The target is a stress-response A/B barrel domain-containing protein from Aureobasidium pullulans, or possibly one domain of it: MSLFKKSILPLSPHTISIHRHISARSIGSMASEASKQVHRITMFKIPDPSNIQPILDKYSTMAQDAKKLAHGSDIDFSTQDGKPYILRCVAGPAVNDARSQGYTLAAQTTFSSLDDMKYYDNECEAHAALKAVAKGKVEPPPLMVCFDNAVGTSS

The starting design is an 86-residue minibinder: EEVNLTEEEYEEILDNIKDKMDKMDFDDLEYFLFKGTKKQKIEKAKQLIDSYESSIEYRKKNGGKKYEKKIKKSEEIIEELKKIIQ

Backbone model:
Amino acid sequence: MSLFKKSILPLSPHTISIHRHISARSIGSMASEASKQVHRITMFKIPDPSNIQPILDKYSTMAQDAKKLAHGSDIDFSTQDGKPYILRCVAGPAVNDARSQGYTLAAQTTFSSLDDMKYYDNECEAHAALKAVAKGKVEPPPLMVCFDNAVGTSS
Amino acid sequence: EEVNLTEEEYEEILDNIKDKMDKMDFDDLEYFLFKGTKKQKIEKAKQLIDSYESSIEYRKKNGGKKYEKKIKKSEEIIEELKKIIQ
């Protein structure tokens, strides 16, 4: 008396191929998206310390206040304010450390693309408001380093 | 080959864009034109040109007539900046 059935068919070659392609594309897409991100380090020399907090206040809400209209043209008649586009924005006063070399404020901003960083610099009203607060208070030029293809992991 | 402009030529470029450019960008450009190396001046001008070209493209796609004056202003700035890299 035989009681068992071997009814399990192997996954079809097409199904296996789909899983491999999906996995490979997902991994490549995730890596490609991460490598496209643009990270921006900005440091200011602010000679009058009383001017630091007003600039920090603008940075503190930048990720929420900075908005970009949805691309796609059919929305041209919309009154919507657009969507947040900055992935990360943090800033702080420089700690007391001679290696700061006179820089008194540092900020980190992260964008999904170079185009979003260019929008930040040229079109973004929230960033324009920060620049208006900083006008005449920052010793030019700021130190700015932008990078993509970042490496490393968070722990 | 790069051409090194005279101080008076840089001052003329700055005068032509002074009222058209954001003050912080203007101050940075002024710093590099008078304190930077030849390479730094060219790199700064190229960075600004690329930024304004991206802005023009964005505005044409998303704003049309609303941005016509700002686009014209940006085009005028680009024409002046090109003198630095020629």

No experiment stands behind the structures or binding outcomes here; all are predictions.

The site has two parts. Binder helix 2 lays M24 against target K131 and A134, K23 against target K135, and D28, Y31 and F32 around target P141. Binder helix 3 runs along a more polar stretch formed by target K118, Y119, N122 and E123. Each variant is made from the running best, and its substitutions carry forward only if it improves on that design.

## Variant 1: D28S

With D28S applied, binding to the target is predicted to be enhanced. The aspartate rests against target P141, whereas the smaller serine only grazes P140 and P141. Proline cannot compensate a carboxylate, so the gain may come from removing a charge from a nonpolar surface. S28 is kept.

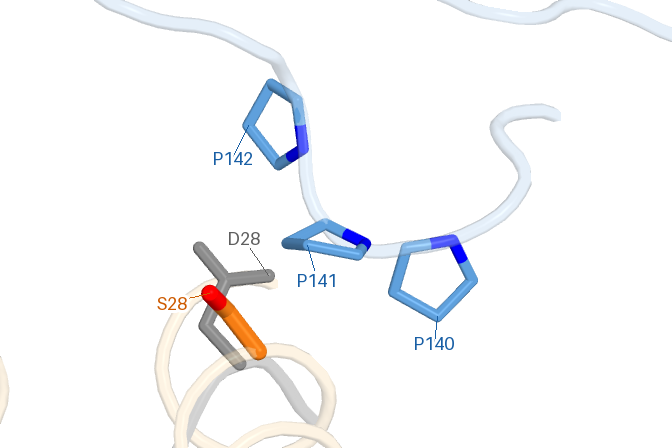
D28S beside target P140, P141 and P142, with the old side chain gray, the new one orange and target residues blue. Each close-up shows one of several predicted models, with close polar atoms joined by dashes; only those that persist from model to model count as bonds in the text.

## Variant 2: S54E and K61Y

Following S54E and K61Y, predicted affinity falls sharply relative to the running best. Binder E54 still lies against target K118 but brings its negative charge near target D115. Y61 reaches target H71, where the lysine has no lasting partner. Repulsion is plausible, though this pair cannot apportion the loss.

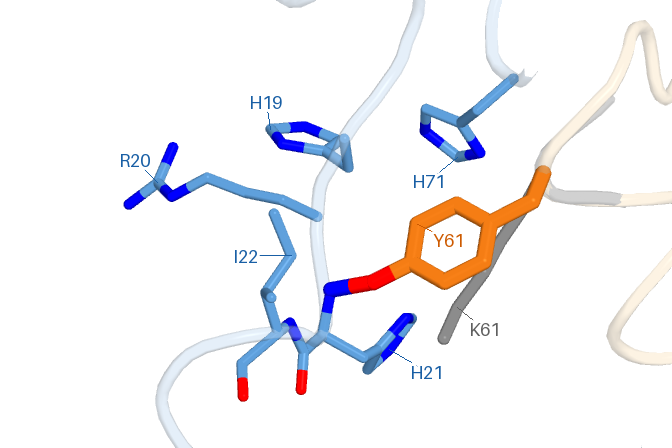
K61Y with target H71 and H19 through I22, the old binder superposed on the new pose.

## Variant 3: M24F and I78L

In simulations of the complex, the M24F and I78L variant binds about as favorably as the running best. Phenylalanine keeps methionine's contacts with target F44, K131 and A134 and adds V138 and P142. Binder position 78 has no stable target contact either way. The wider packing brings no evident gain, and neither substitution is kept.

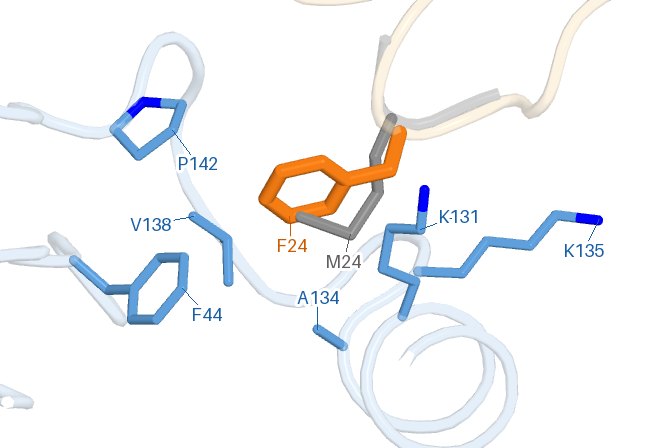
M24F among target F44, K131, A134, V138 and P142.

## Variant 4: M24F

With M24F alone, binding is expected to be maintained. The ring again extends to target V138 and P142, so I78L was apparently not masking a benefit. In this background the largely hydrophobic pocket accepts either side chain, and the binder retains M24.

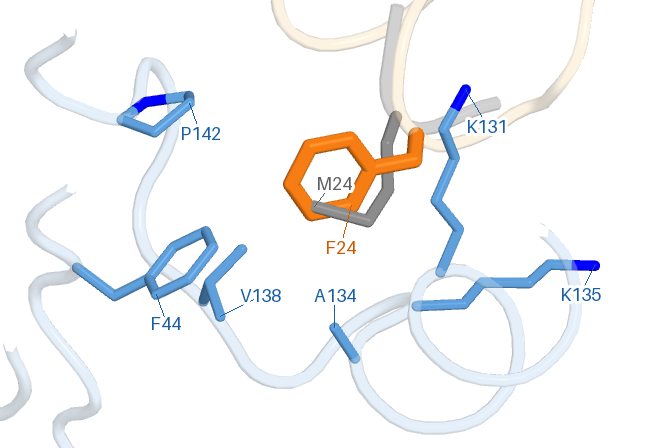
M24F with target F44, K131, A134, K135, V138 and P142.

## Variant 5: D50L

Computed affinity decreases steeply following D50L. Binder D50 forms a salt bridge with target K118, which the similarly sized but uncharged leucine cannot make. The variant has no reliably modelled pose, so the missing ion pair is an inferred cause.

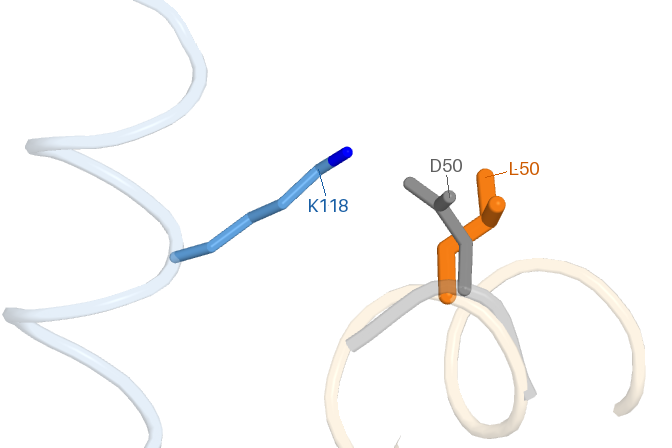
D50L near target K118, with the variant superposed on the earlier pose.

## Variant 6: M24R and R59H

In simulations, the M24R and R59H variant binds far less favorably than the running best, and its placement is uncertain. Arginine would bring a charge to the pocket at target F44 and A134, while the shorter, mostly neutral histidine would probably forfeit binder R59's salt bridge to target E123. Either could be costly.

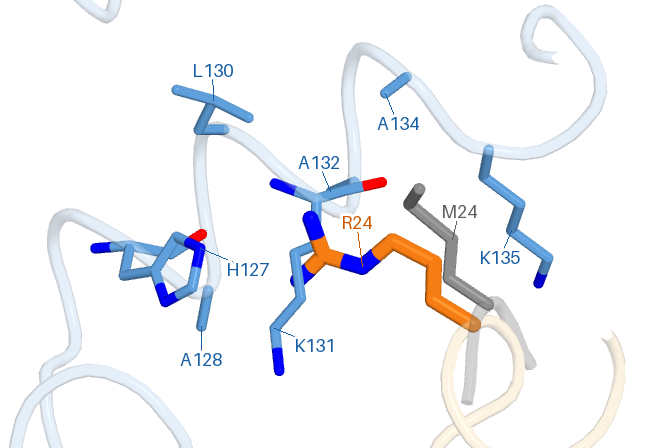
M24R near target K131, A134 and K135, with the variant overlaid on the earlier pose.

## Variant 7: S54E

With S54E alone, predicted binding is reduced. Glutamate gains a salt bridge to target K118 but sits close to target D115, and binder M24 loses its contact with target A134. These costs seem to outweigh the new ion pair. The drop is smaller than in variant 2, suggesting that K61Y adds harm there.

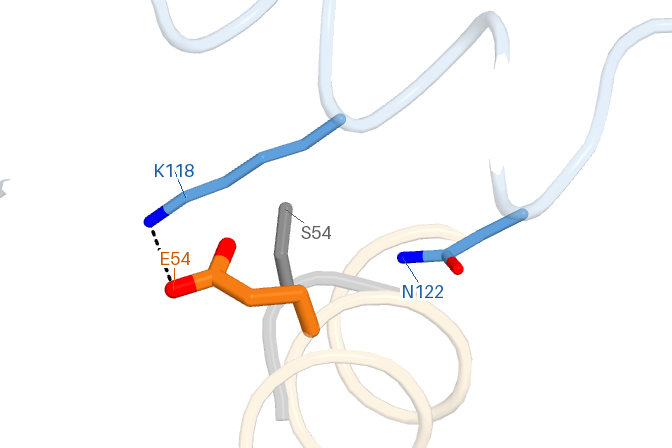
S54E beside target K118 and N122.

## Variant 8: D25Q and S51A

Following D25Q and S51A, modelled affinity drops far below that of the running best. Binder D25 only brushes target K131, while S51 makes a backbone-mediated hydrogen bond with target N122. Alanine may disturb that polar fit, but without a trustworthy pose or single substitutions, the cause stays open.

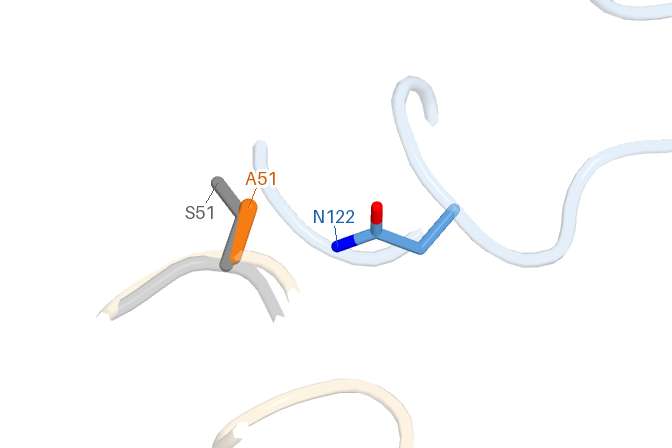
S51A beside target N122, with the variant placed on the earlier pose.

## Variant 9: N62L

The simulated N62L variant binds about as well as the running best. Leucine trades asparagine's contact with target H71 for one with L69, and binder Y58 picks up target K68. This edge of the interface appears tolerant, and N62 stays.

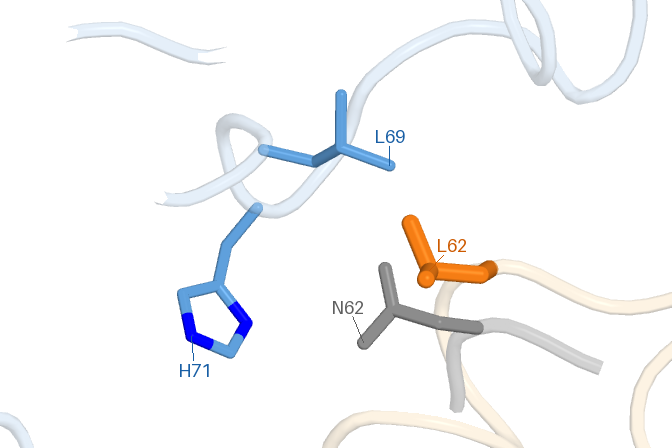
N62L with target L69 and H71.

## Variant 10: S51H and S54E

With S51H and S54E applied, binding is predicted to be greatly reduced. The two serines fit against target N122 and K118, whereas their replacements leave the binder without a dependable pose. S54E is already unfavorable alone, and the deeper loss suggests that histidine also fits poorly beside N122.

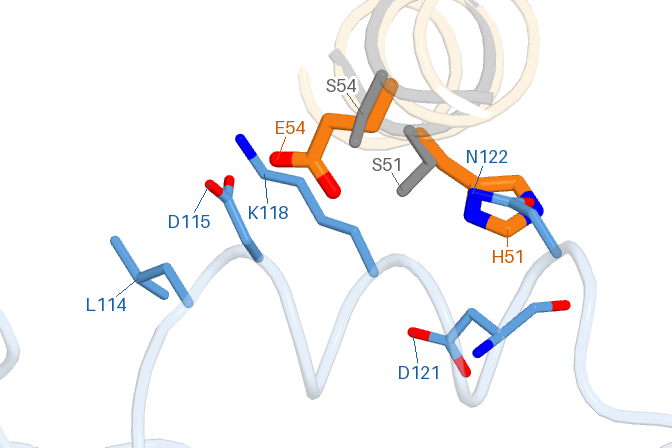
S51H and S54E near target D115, K118 and N122, with the variant superposed on the earlier pose.

## Variant 11: F32M and S51N

Predicted affinity decreases sharply following F32M and S51N. Methionine gives up the aromatic ring's packing against target P141, while N51 preserves the backbone-mediated bond with target N122. Elsewhere, binder Y58 gains target K68 and binder M24 loses target A134. The lost proline contact is a reasonable suspect, though neither substitution is tested alone.

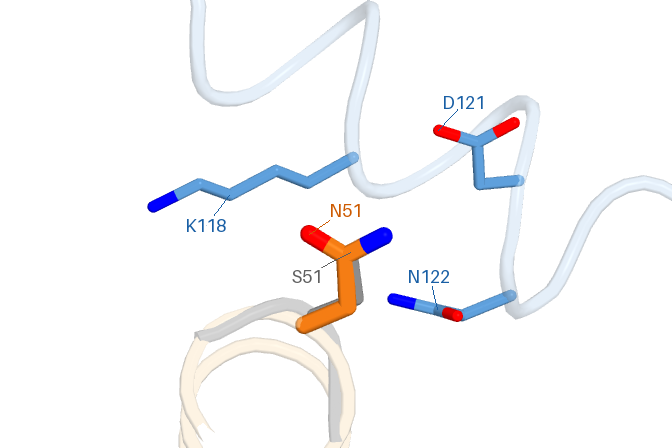
S51N with target K118, D121 and N122.

## Variant 12: M24E

In simulations, the M24E variant binds much less favorably than the running best, with no well-defined pose. A carboxylate would replace methionine against target F44, K131 and A134. Stripping water from that charge probably costs more than the nearby lysine can repay. Together with the arginine and phenylalanine variants, this points to a preference for nonpolar side chains.

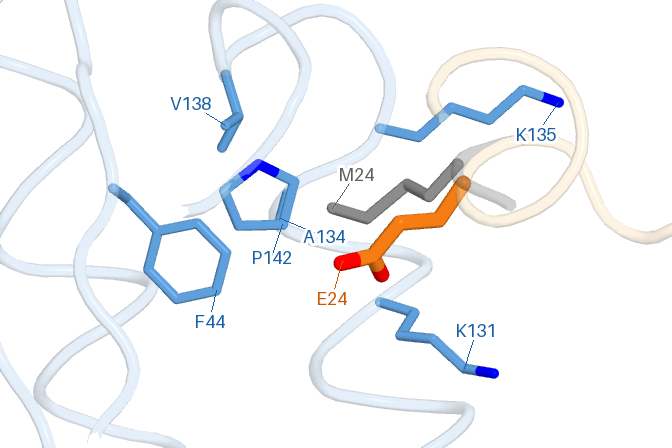
M24E among target F44, K131, A134 and V138, with the variant overlaid on the earlier pose.

## Variant 13: M24F and Y31W

With M24F and Y31W together, modelled binding is enhanced. Binder F24 adds target K135, V138 and P142 to methionine's contacts, and W31 covers target P140 as well as the P141 that tyrosine reaches. A broad indole suits consecutive proline rings. Since M24F alone is neutral, the gain likely comes from tryptophan or from the pairing. Both are kept.

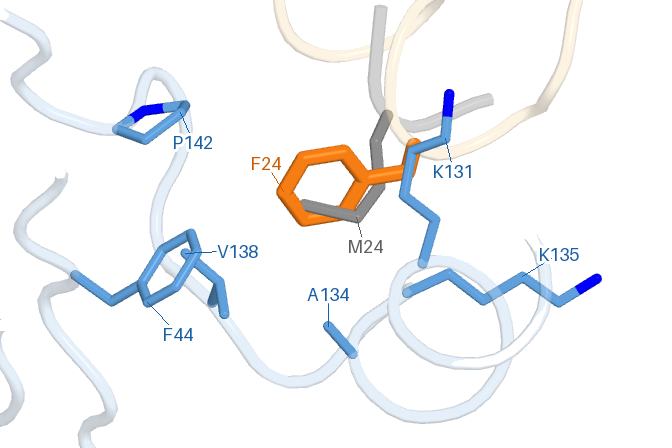
M24F surrounded by target F44, K131, A134, K135, V138 and P142.

## Variant 14: K23P

Following K23P, computed affinity increases greatly over the running best. Proline lies against target K135, as the lysine does, but binder D27 now packs against K135 and forms a salt bridge with it, and binder Y67 gains target F77. Removing a positive charge may free K135 to pair with the aspartate, and proline may also steady the start of helix 2. P23 is kept.

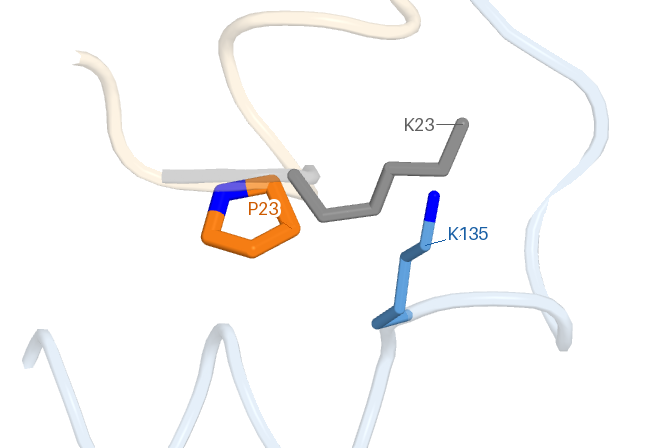
K23P beside target K135.

## Variant 15: F24M and K66R

In the simulated complex, the F24M and K66R variant binds far less favorably than the running best. Methionine no longer reaches target F44, V138 or P142, and R66 exchanges a salt bridge with target D76 for packing against F77. Binder D25 also stops packing against target K131. Either substitution could contribute.

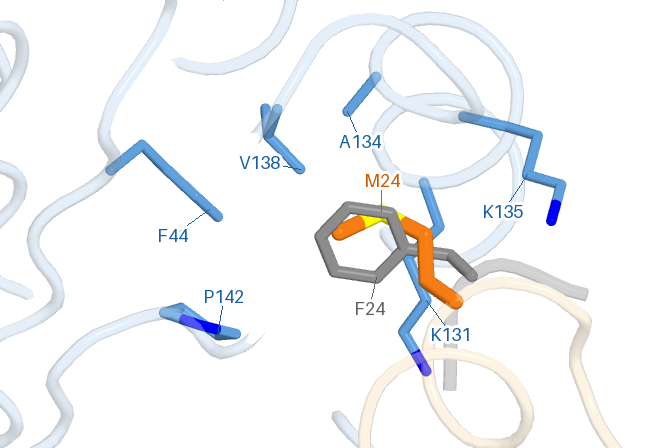
F24M with target F44, K131, A134, V138 and P142.

## Variant 16: D25Y and D50W

With D25Y and D50W applied, binding is expected to be much weaker. Y25 hydrogen-bonds to target D121 and K131, and W50 lies against target L114 and K118. However, the aspartates' salt bridges to those two lysines are gone. The new contacts, including a bridge from binder D22 to K131, apparently do not compensate.

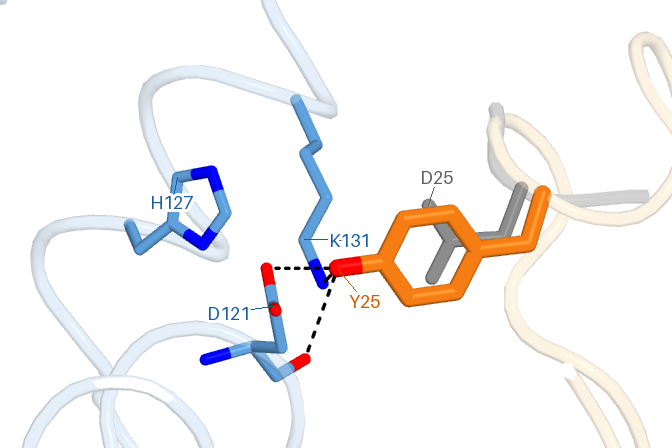
D25Y with target D121, H127 and K131.

## Variant 17: F24M

Predicted affinity falls steeply following F24M alone. Methionine holds target K131 and A134 but loses F44, V138 and P142, while binder D22, D25 and D27 lose packing against target K131 or K135. This reversion could suffice to explain variant 15. The two side chains perform alike in variant 4, so the ring's value seems to depend on its neighbors, now including P23 and W31.

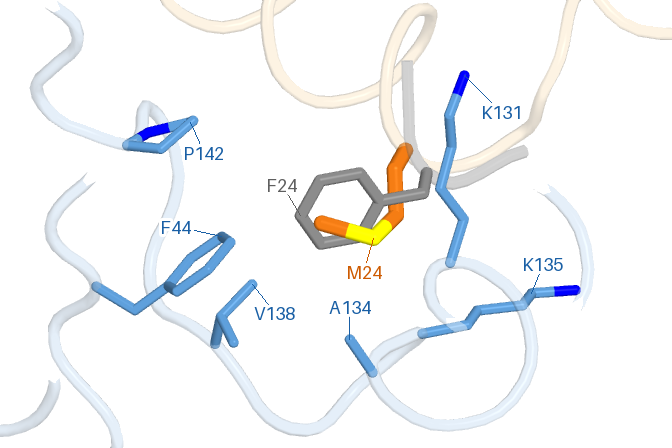
F24M among target F44, K131, A134, K135, V138 and P142.

## Variant 18: D22N

In simulations, the D22N variant binds about as favorably as the running best. Asparagine rests against target K131 just as aspartate does, suggesting that this charge is dispensable. Binder Y67 loses target F77 without evident cost. The substitution is not kept.

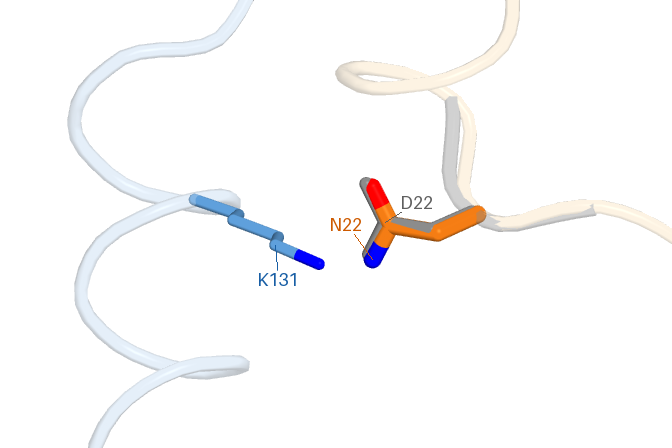
D22N beside target K131.

## The final design

The overall best is variant 14, which carries K23P, M24F, D28S and Y31W and is predicted to bind far better than the start, with a confidently modelled interface: EEVNLTEEEYEEILDNIKDKMDPFDFDSLEWFLFKGTKKQKIEKAKQLIDSYESSIEYRKKNGGKKYEKKIKKSEEIIEELKKIIQ

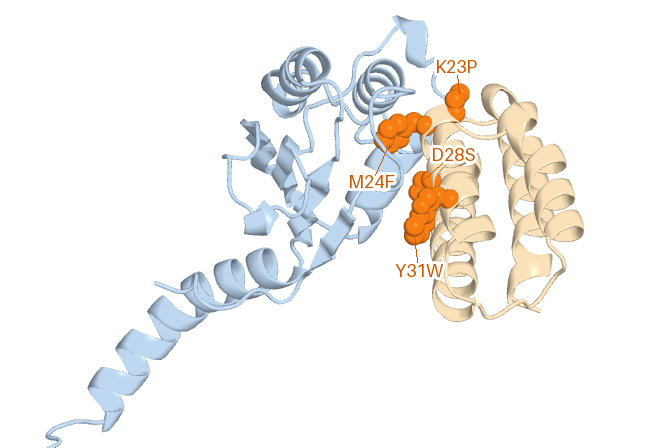
The final complex, with the target pale blue, the binder pale orange and side chains that differ from the start as orange spheres.

## What this target wants

On binder helix 2, the predictions favor aromatic packing bordered by acidic residues. F24 fills the pocket formed by target F44, K131, A134, V138 and P142, while W31 covers target P140 and P141, with F32 also against P141. Binder D25 and D27 pair with target K131 and K135, respectively. Proline is preferred to lysine at binder position 23, and a small neutral serine to aspartate at 28.

On helix 3, they favor keeping the polar fit: D50 paired with target K118, small serines at 51 and 54, and S55, Y58 and R59 along target Y119, N122 and E123. Support for D50 and S54 comes from single substitutions; the rest is inferred from paired changes or contacts alone. Binder positions 22 and 62 tolerate the replacements tried.

The predictions argue against a charge at binder position 24, an acid near target D115, and trading the bridge to target K118 for hydrophobic bulk. Extra contacts alone do not ensure better predicted binding, and a substitution that is neutral in one background can matter greatly once its neighbors change.